A nanobody against RNA 2',3'-cyclic phosphodiesterase

A phenylalanine on a loop near the N-terminus is the most distinctive residue of this site on RNA 2',3'-cyclic phosphodiesterase from Actinomycetota. Beside it lie strands and a helix that mix aliphatic side chains with glutamates and arginines. All structures and binding effects described here were computed, and none was measured.

Target sequence: MTQTRAKAPASFEGRERIRLFCALRLPPETVRELVEWQRHAFGDARDVRVLSAEHLHITLAFLGHRPVGEVESILDALREAAAGAERPLLSLRRYRETRSVGMLALDDEGGRAGLLARDLHTRLEALGVYEPERREWLPHVTVLRFKVRPRLRPQLPDLERFSPSDAAVYLSRLRPGGAQYEVLESVVLGGR

Starting nanobody: QVQLQESGGGLVQAGGSLRLSCAASGNIREIRVYGWYRQAPGKEREFVASIWSIDRTFYADSVKGRFTISRDNAKNTVYLQMNSLKPEDTAVYYCAVTRSLLSFLRGKGLYWGQGTQVTVSS

The two are predicted to dock like this:
Amino acid sequence: MTQTRAKAPASFEGRERIRLFCALRLPPETVRELVEWQRHAFGDARDVRVLSAEHLHITLAFLGHRPVGEVESILDALREAAAGAERPLLSLRRYRETRSVGMLALDDEGGRAGLLARDLHTRLEALGVYEPERREWLPHVTVLRFKVRPRLRPQLPDLERFSPSDAAVYLSRLRPGGAQYEVLESVVLGGR
Amino acid sequence: QVQLQESGGGLVQAGGSLRLSCAASGNIREIRVYGWYRQAPGKEREFVASIWSIDRTFYADSVKGRFTISRDNAKNTVYLQMNSLKPEDTAVYYCAVTRSLLSFLRGKGLYWGQGTQVTVSS
């Protein structure tokens, strides 16, 4: 096996685009508890898509389709925001539905997740790759997708407070059966 | 570690076609990108095409519309279908892999095959 440095592919000089988002990753034990809860909460529901373990996360920023050449600066923004952040301490607040998703809204002790999100959004906006929404960013986990709102009232999972230890930039590819995700890079939260 | 076996090179008339193959073996589960590169005499090795673990493909501008990269996961083999070949496509073609999408984007962390000669006569 030999390693020889080659020129960067010419297609990456800002012409090719990939779909990106940034998210906090959930602790493995939290994911296991959520998947178990989803079975009970949504097992009888019809015409809904229950999100699988690999799709459970806390979105920090949707970036959409971005030139590949922007990936390094986006990663630097995430690294810088993560380095200045305290690890969030999160707990369940309530189940909510929109027109298209069911989600668990979270309480954010000390506002730590909100501070991380605001710092990241400021950096991404300065890069020209992100426009913050009018509404304040609040942490949530999407757990269910649907075309017609099912108006469910599940009991909350019996889930202790949890603390994500890392954030990631995700690559995604939309497929007819749902998105495929792959972590491009993850970054540990907190200074030391 | 990982072994790459290239095949399918040869001599072809301009306008013709060739199909290159690259079979990967060994520690292959961590491969994130397969790529094809080429090197003509006296020139630097240049990117031709890549296919990522999520089946996203990229091509150099000089080969778009003429070359197609594809993958057979059951055989751990990547193909480069080369159509409408031109004399300037003459080069040694190398299969390459990397275990990291990020390293690939940076142009490093590539592991290379031995290469196969493609010669396009006018």

Numbering is sequential along each chain, without an antibody scheme. In the starting model, the nanobody's CDR2 lay against the target's Phe12 and the strands around Ile18 and Leu171, while CDR3 reached the helix carrying Val68, Glu72 and Leu75. Each round mutated the parent, meaning the best design so far, and was compared with it.

1. I54G, in CDR2, was predicted to weaken binding. The binder's Ile54 had packed against the target's Glu182 and made a backbone hydrogen bond to Arg173. The glycine variant could not be placed reliably, so its contacts are unknown. Glycine removes the side chain and loosens the backbone, and either effect could have mattered.

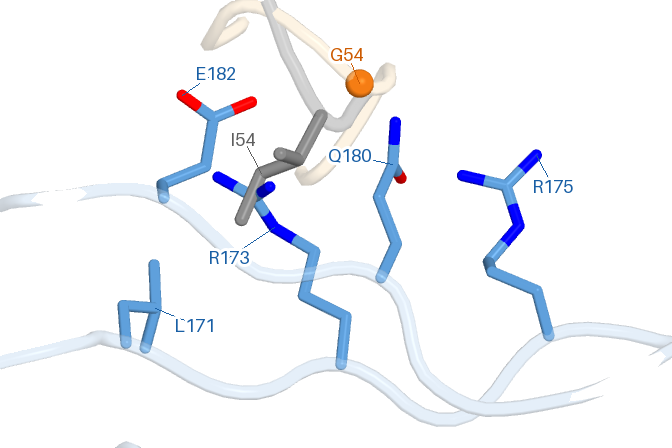
I54G near Arg173 and Glu182, with the old side chain in gray, the new residue in orange and target residues in blue. Only one of the repeated predictions is pictured each time, with dashes for its possible hydrogen bonds; some don't hold up in repeat predictions, and the text doesn't count them.

2. L101W, in CDR3, gave a poorer predicted binder. The leucine had nestled among the target's Leu171, Glu182 and Leu184. No trustworthy pose emerged for tryptophan, whose rigid indole may have been too large for that space.

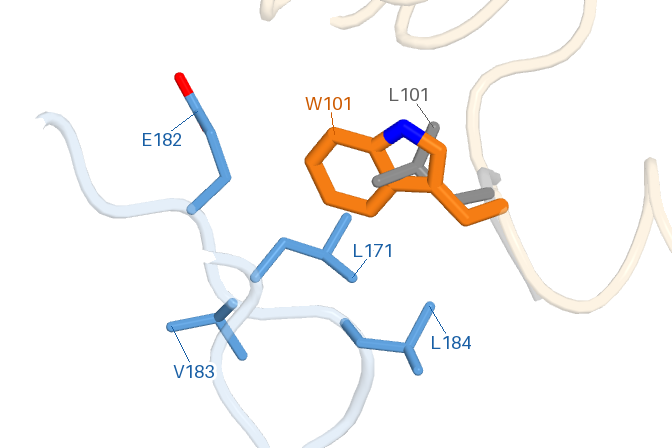
L101W with the target's Leu171, Glu182 and Leu184.

3. L102D was predicted to be severely damaging. This CDR3 leucine had rested on the target's Leu75 and Glu185, and the variant's binding geometry was uncertain. Aspartate would give up hydrophobic contact and bring negative charge close to a glutamate, a plausible double penalty.

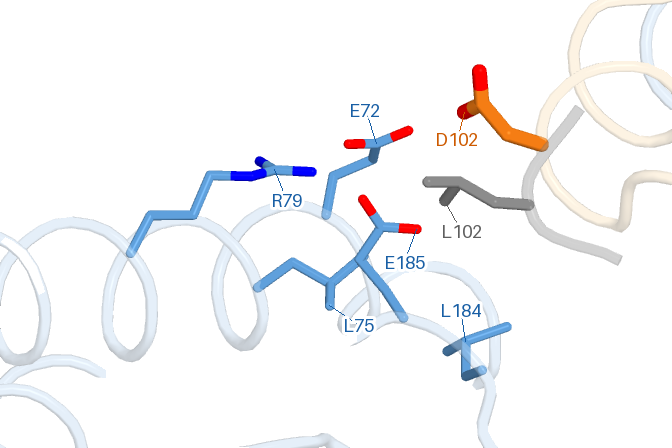
L102D, laid onto the parent's pose, near the target's Leu75 and Glu185.

4. R56Y, in CDR2, was predicted to strengthen binding greatly. Arginine had formed a salt bridge with the target's Glu16 and a hydrogen bond to the backbone of Arg17. Tyrosine instead packed against Ile18, Leu171, Ser172 and Arg173, and hydrogen-bonded to the backbone of Arg19 and Ser172. A fitted ring with a polar tip apparently outweighed both the salt bridge and some contacts lost by the binder's Asp55, Leu101 and Leu102. This variant became the parent.

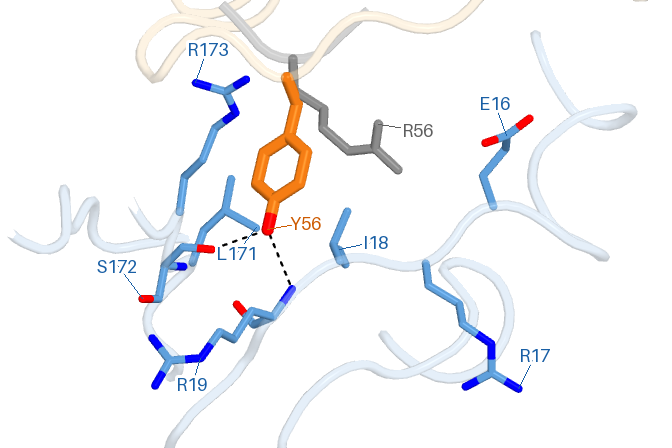
R56Y with the target's Glu16, Ile18, Arg19, Leu171 and Ser172.

5. G109N was predicted to be tolerated, with essentially no change. Neither residue at this CDR3 position touched the target consistently. Contacts appeared elsewhere, including the binder's Phe58 against the target's Val68, but brought no evident benefit. The parent kept its glycine.

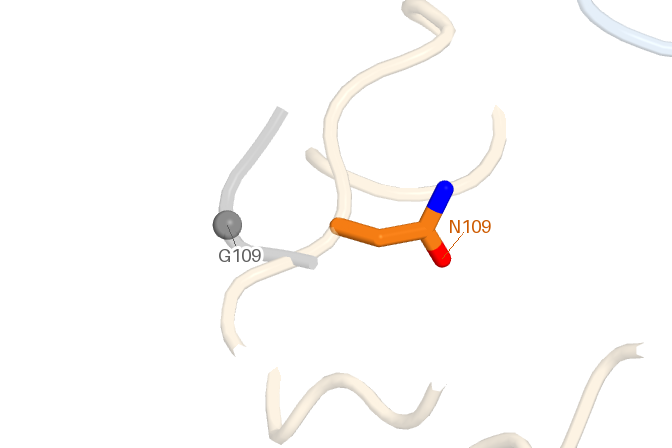
G109N, with the old binder laid onto the new pose and no target residue close enough to draw.

6. I54L/F58K, both in CDR2, scored far below the parent. Ile54 had by now been lying along the target's Leu171, Ser172, Arg173, Gln180 and Glu182. Leucine added Tyr181 and backbone hydrogen bonds to Arg173 and Arg175. Lysine, like the phenylalanine it replaced, touched the target's Phe12 and Glu16, and it also formed a salt bridge with Glu16. However, the pose shifted and the binder's Lys64 lost its own bridge to that glutamate. The round could not apportion the loss between the mutations.

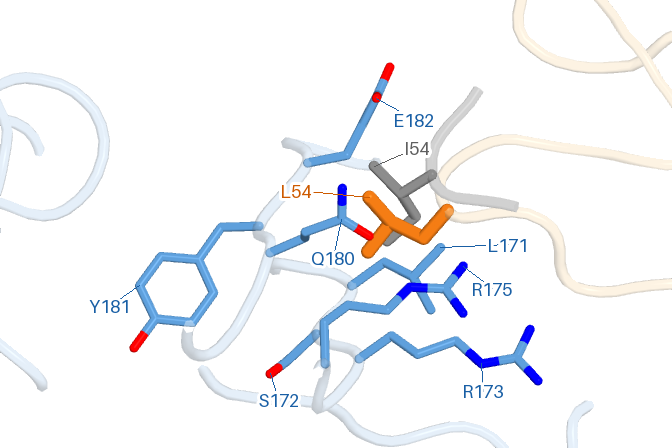
I54L with the target's Arg173, Arg175, Tyr181 and Glu182.

7. L105H, in CDR3, was predicted to be damaging. Leucine had spanned the target's Phe12, Val68 and Val71, whereas histidine reached only Phe12. The binder's Leu102 and Phe104 also lost their contacts with the target's Leu75 and Phe12, respectively. A polar ring probably suited the helix's valines poorly.

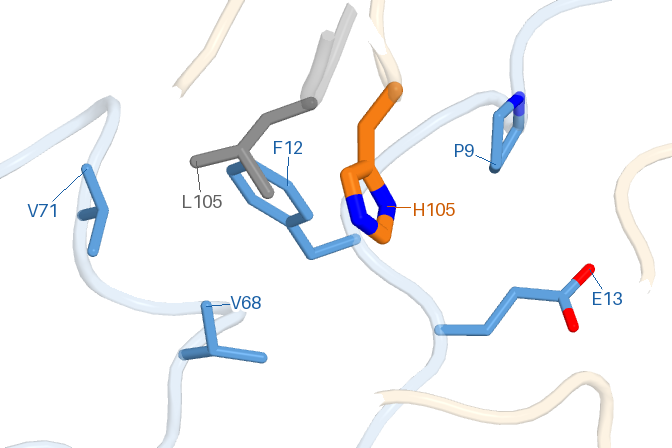
L105H with the target's Phe12, Val68 and Val71.

8. I54W produced a much poorer predicted binder. Tryptophan retained isoleucine's partners, added the target's Tyr181 and made a backbone hydrogen bond to Arg173. Its neighbours fared less well: the binder's Asp55 lost a salt bridge with the target's Arg175, and Tyr56 no longer packed on Ser172. The bulky ring may have gained its contacts at the expense of the rest of CDR2.

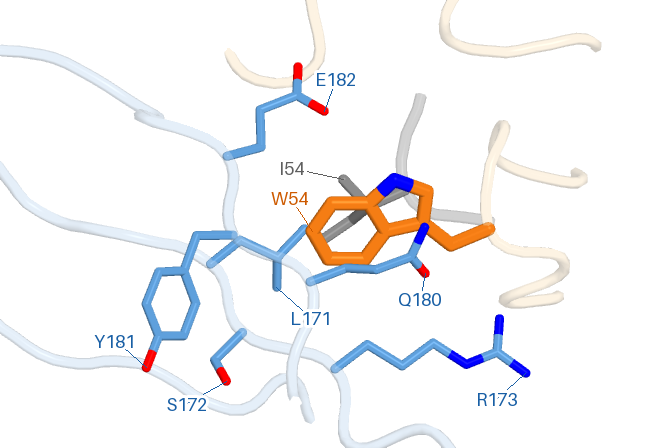
I54W with the target's Ser172, Arg173, Tyr181 and Glu182.

9. Y56W was predicted to weaken binding sharply. Tryptophan still touched the target's Ile18, Ser172 and Arg173, but lost Leu171 and tyrosine's hydrogen bonds to the backbone. The binder's Ile54 also withdrew from Leu171 and Ser172. The indole presumably could not put its donor group where the hydroxyl had been.

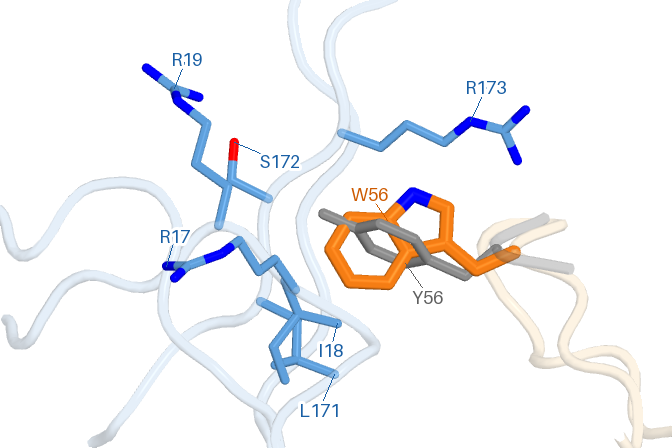
Y56W with the target's Ile18, Arg19, Leu171 and Ser172.

10. L105I scored above the parent. Of leucine's partners on the target, Phe12, Val68 and Val71, isoleucine kept only Val68, while the binder's Leu102 regained the target's Glu185. These contacts do not readily explain the gain, although a side chain branched closer to the backbone may have seated CDR3 better against the helix. The mutation was carried forward alongside R56Y.

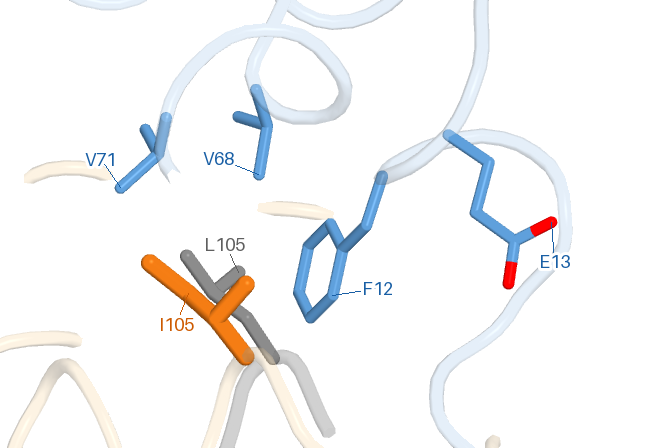
L105I with the target's Phe12, Val68 and Val71.

11. Y56F was predicted to be highly damaging. Removing only the hydroxyl abolished the hydrogen bonds to the target's Arg19 and Ser172 and left the ring touching just Arg173. The binder's Ile54 lost its packing on Ser172 and Arg173 as well. This was the cleanest evidence that the hydroxyl anchored the ring and helped position the surrounding loop.

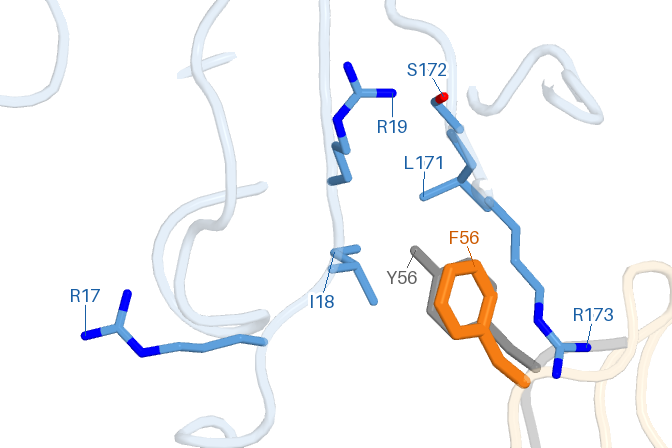
Y56F with the target's Arg19, Ser172 and Arg173.

12. R106Y, in CDR3, scored about level with the parent. Arginine had formed a salt bridge with the target's Glu72 while sitting near the like-charged Arg79. Tyrosine kept the packing on Glu72 and hydrogen-bonded to it. Losing an attraction and a repulsion together may have balanced out, and arginine was retained.

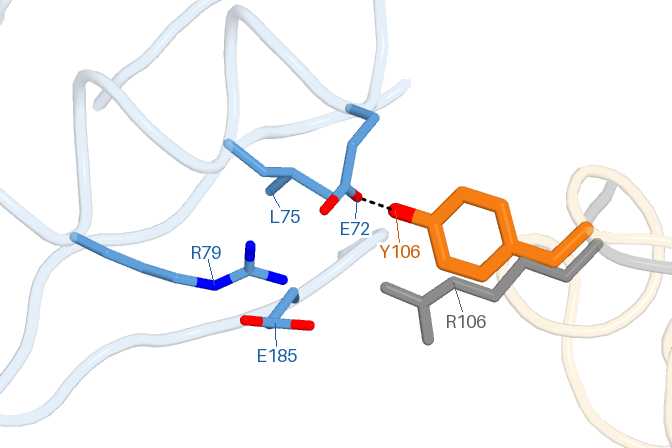
R106Y with the target's Glu72 and Arg79.

13. I105W was predicted to weaken binding. Where isoleucine had touched the target's Val68, tryptophan lay against Phe12, and the binder's Ile54, Tyr56 and Leu101 each lost some packing on the strands. As with histidine, a ring here left the helix, suggesting that this position needed a compact aliphatic group.

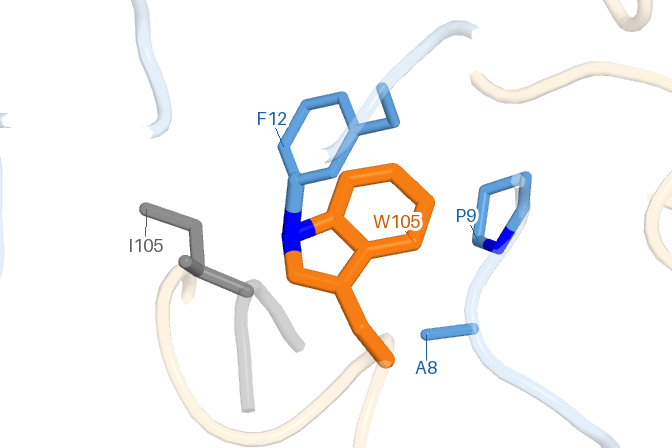
I105W near the target's Pro9 and Phe12, with the old binder laid onto the new pose.

14. Y56K was a far poorer predicted binder than the parent. Lysine merely grazed the target's Arg17 and Arg173, reproducing neither tyrosine's packing nor its hydrogen bonds. A flexible, positive side chain seemed ill suited to a site bordered by arginines, consistent with the earlier gain on replacing the binder's Arg56.

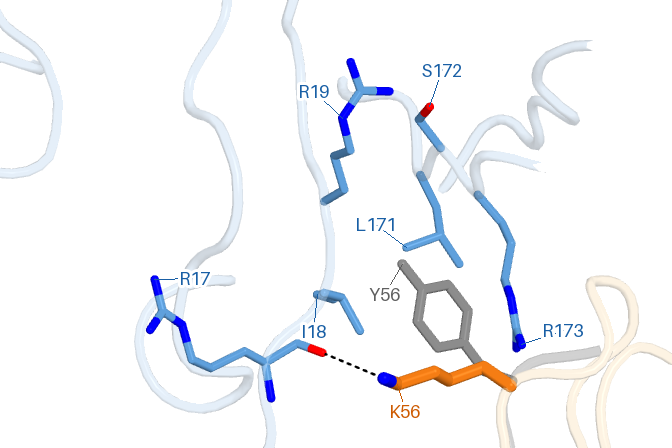
Y56K with the target's Arg17, Arg19 and Arg173.

15. Y56V scored below the parent. Valine touched only the target's Arg173, being too short to reach tyrosine's other partners. The binder's Ile54 gained a backbone hydrogen bond to Arg173, while Asp55 lost its salt bridge with Arg175. The contacts do not show why valine cost less than phenylalanine, tryptophan or lysine.

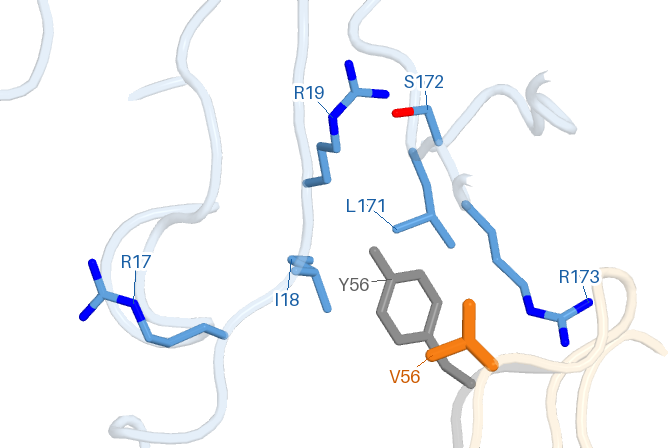
Y56V with the target's Ile18, Ser172 and Arg173.

16. W52L/F58Y, both in CDR2, was predicted to weaken binding substantially. Trp52 had covered the target's Phe12, Ile18 and Leu171, whereas leucine only brushed Leu171. Tyrosine at 58 kept phenylalanine's contacts with the target's Phe12, Glu16 and Ile18. The missing indole was therefore the likelier cause, though neither mutation was tested alone.

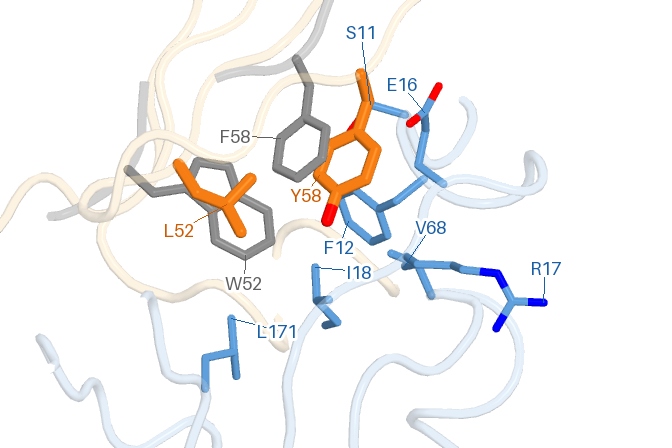
W52L/F58Y with the target's Phe12, Glu16, Ile18 and Leu171.

17. I54L/F104W, spanning CDR2 and CDR3, was predicted to be advantageous. Leu54 kept isoleucine's contacts and added packing on the target's Tyr181 and Glu182, plus backbone hydrogen bonds to Arg173 and Arg175. Phe104 had touched the target's Phe12, while Trp104 packed against Glu13 and hydrogen-bonded to it. The binder's Ser50 and Trp52 also gained hydrogen bonds to Glu13, although Trp52 left the target's Leu171 and Phe58 left Phe12. Both mutations were kept, but neither can take sole credit, especially as Leu54 had made the same contacts in the much weaker predicted binder of round 6.

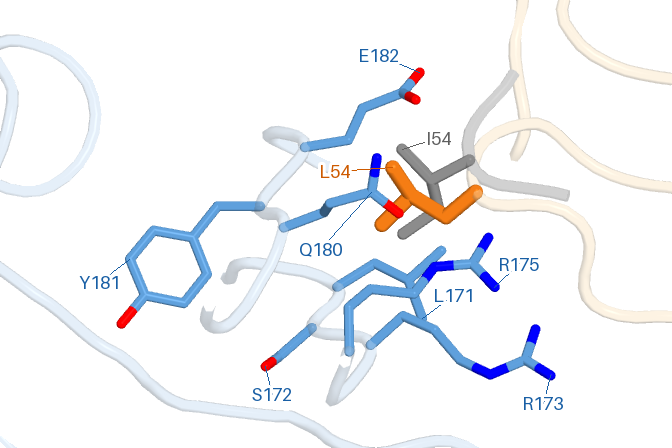
I54L with the target's Arg173, Arg175, Gln180, Tyr181 and Glu182.

The best design overall carried I54L/R56Y/F104W/L105I. It scored far above the starting nanobody, and its interface was modelled with confidence.

Final nanobody: QVQLQESGGGLVQAGGSLRLSCAASGNIREIRVYGWYRQAPGKEREFVASIWSLDYTFYADSVKGRFTISRDNAKNTVYLQMNSLKPEDTAVYYCAVTRSLLSWIRGKGLYWGQGTQVTVSS

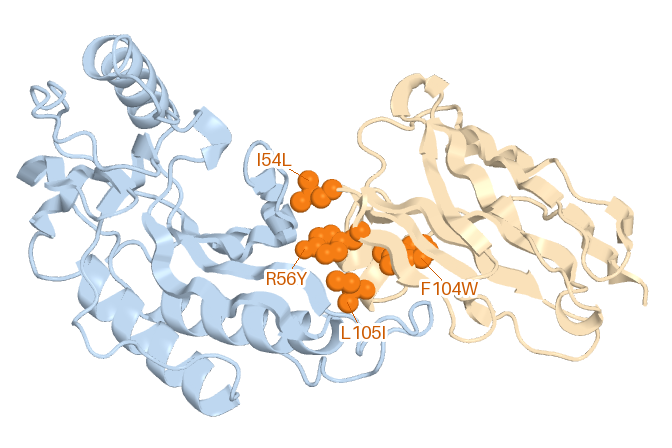
The final complex, with the target in pale blue, the binder in pale orange and the side chains changed from the start as orange spheres.

For this target, the predictions favored above all a tyrosine at binder position 56, packed against the target's Ile18 and Leu171 and hydrogen-bonded to the backbone of Arg19 and Ser172. They also favored medium-sized aliphatic side chains: leucine or isoleucine at 54 along the strands, leucine at 101 by Leu171 and Leu184, leucine at 102 by Leu75, and isoleucine at 105 against Val68. Support for the binder's Trp52, Phe58 and Trp104 around the target's Glu13 came only from paired mutations and was less certain. Position 106 accepted arginine or tyrosine opposite Glu72, and 109 accepted glycine or asparagine. The predictions argued against every tested alternative to tyrosine at 56, tryptophan at 54, 101 or 105, histidine at 105, glycine at 54 and aspartate at 102.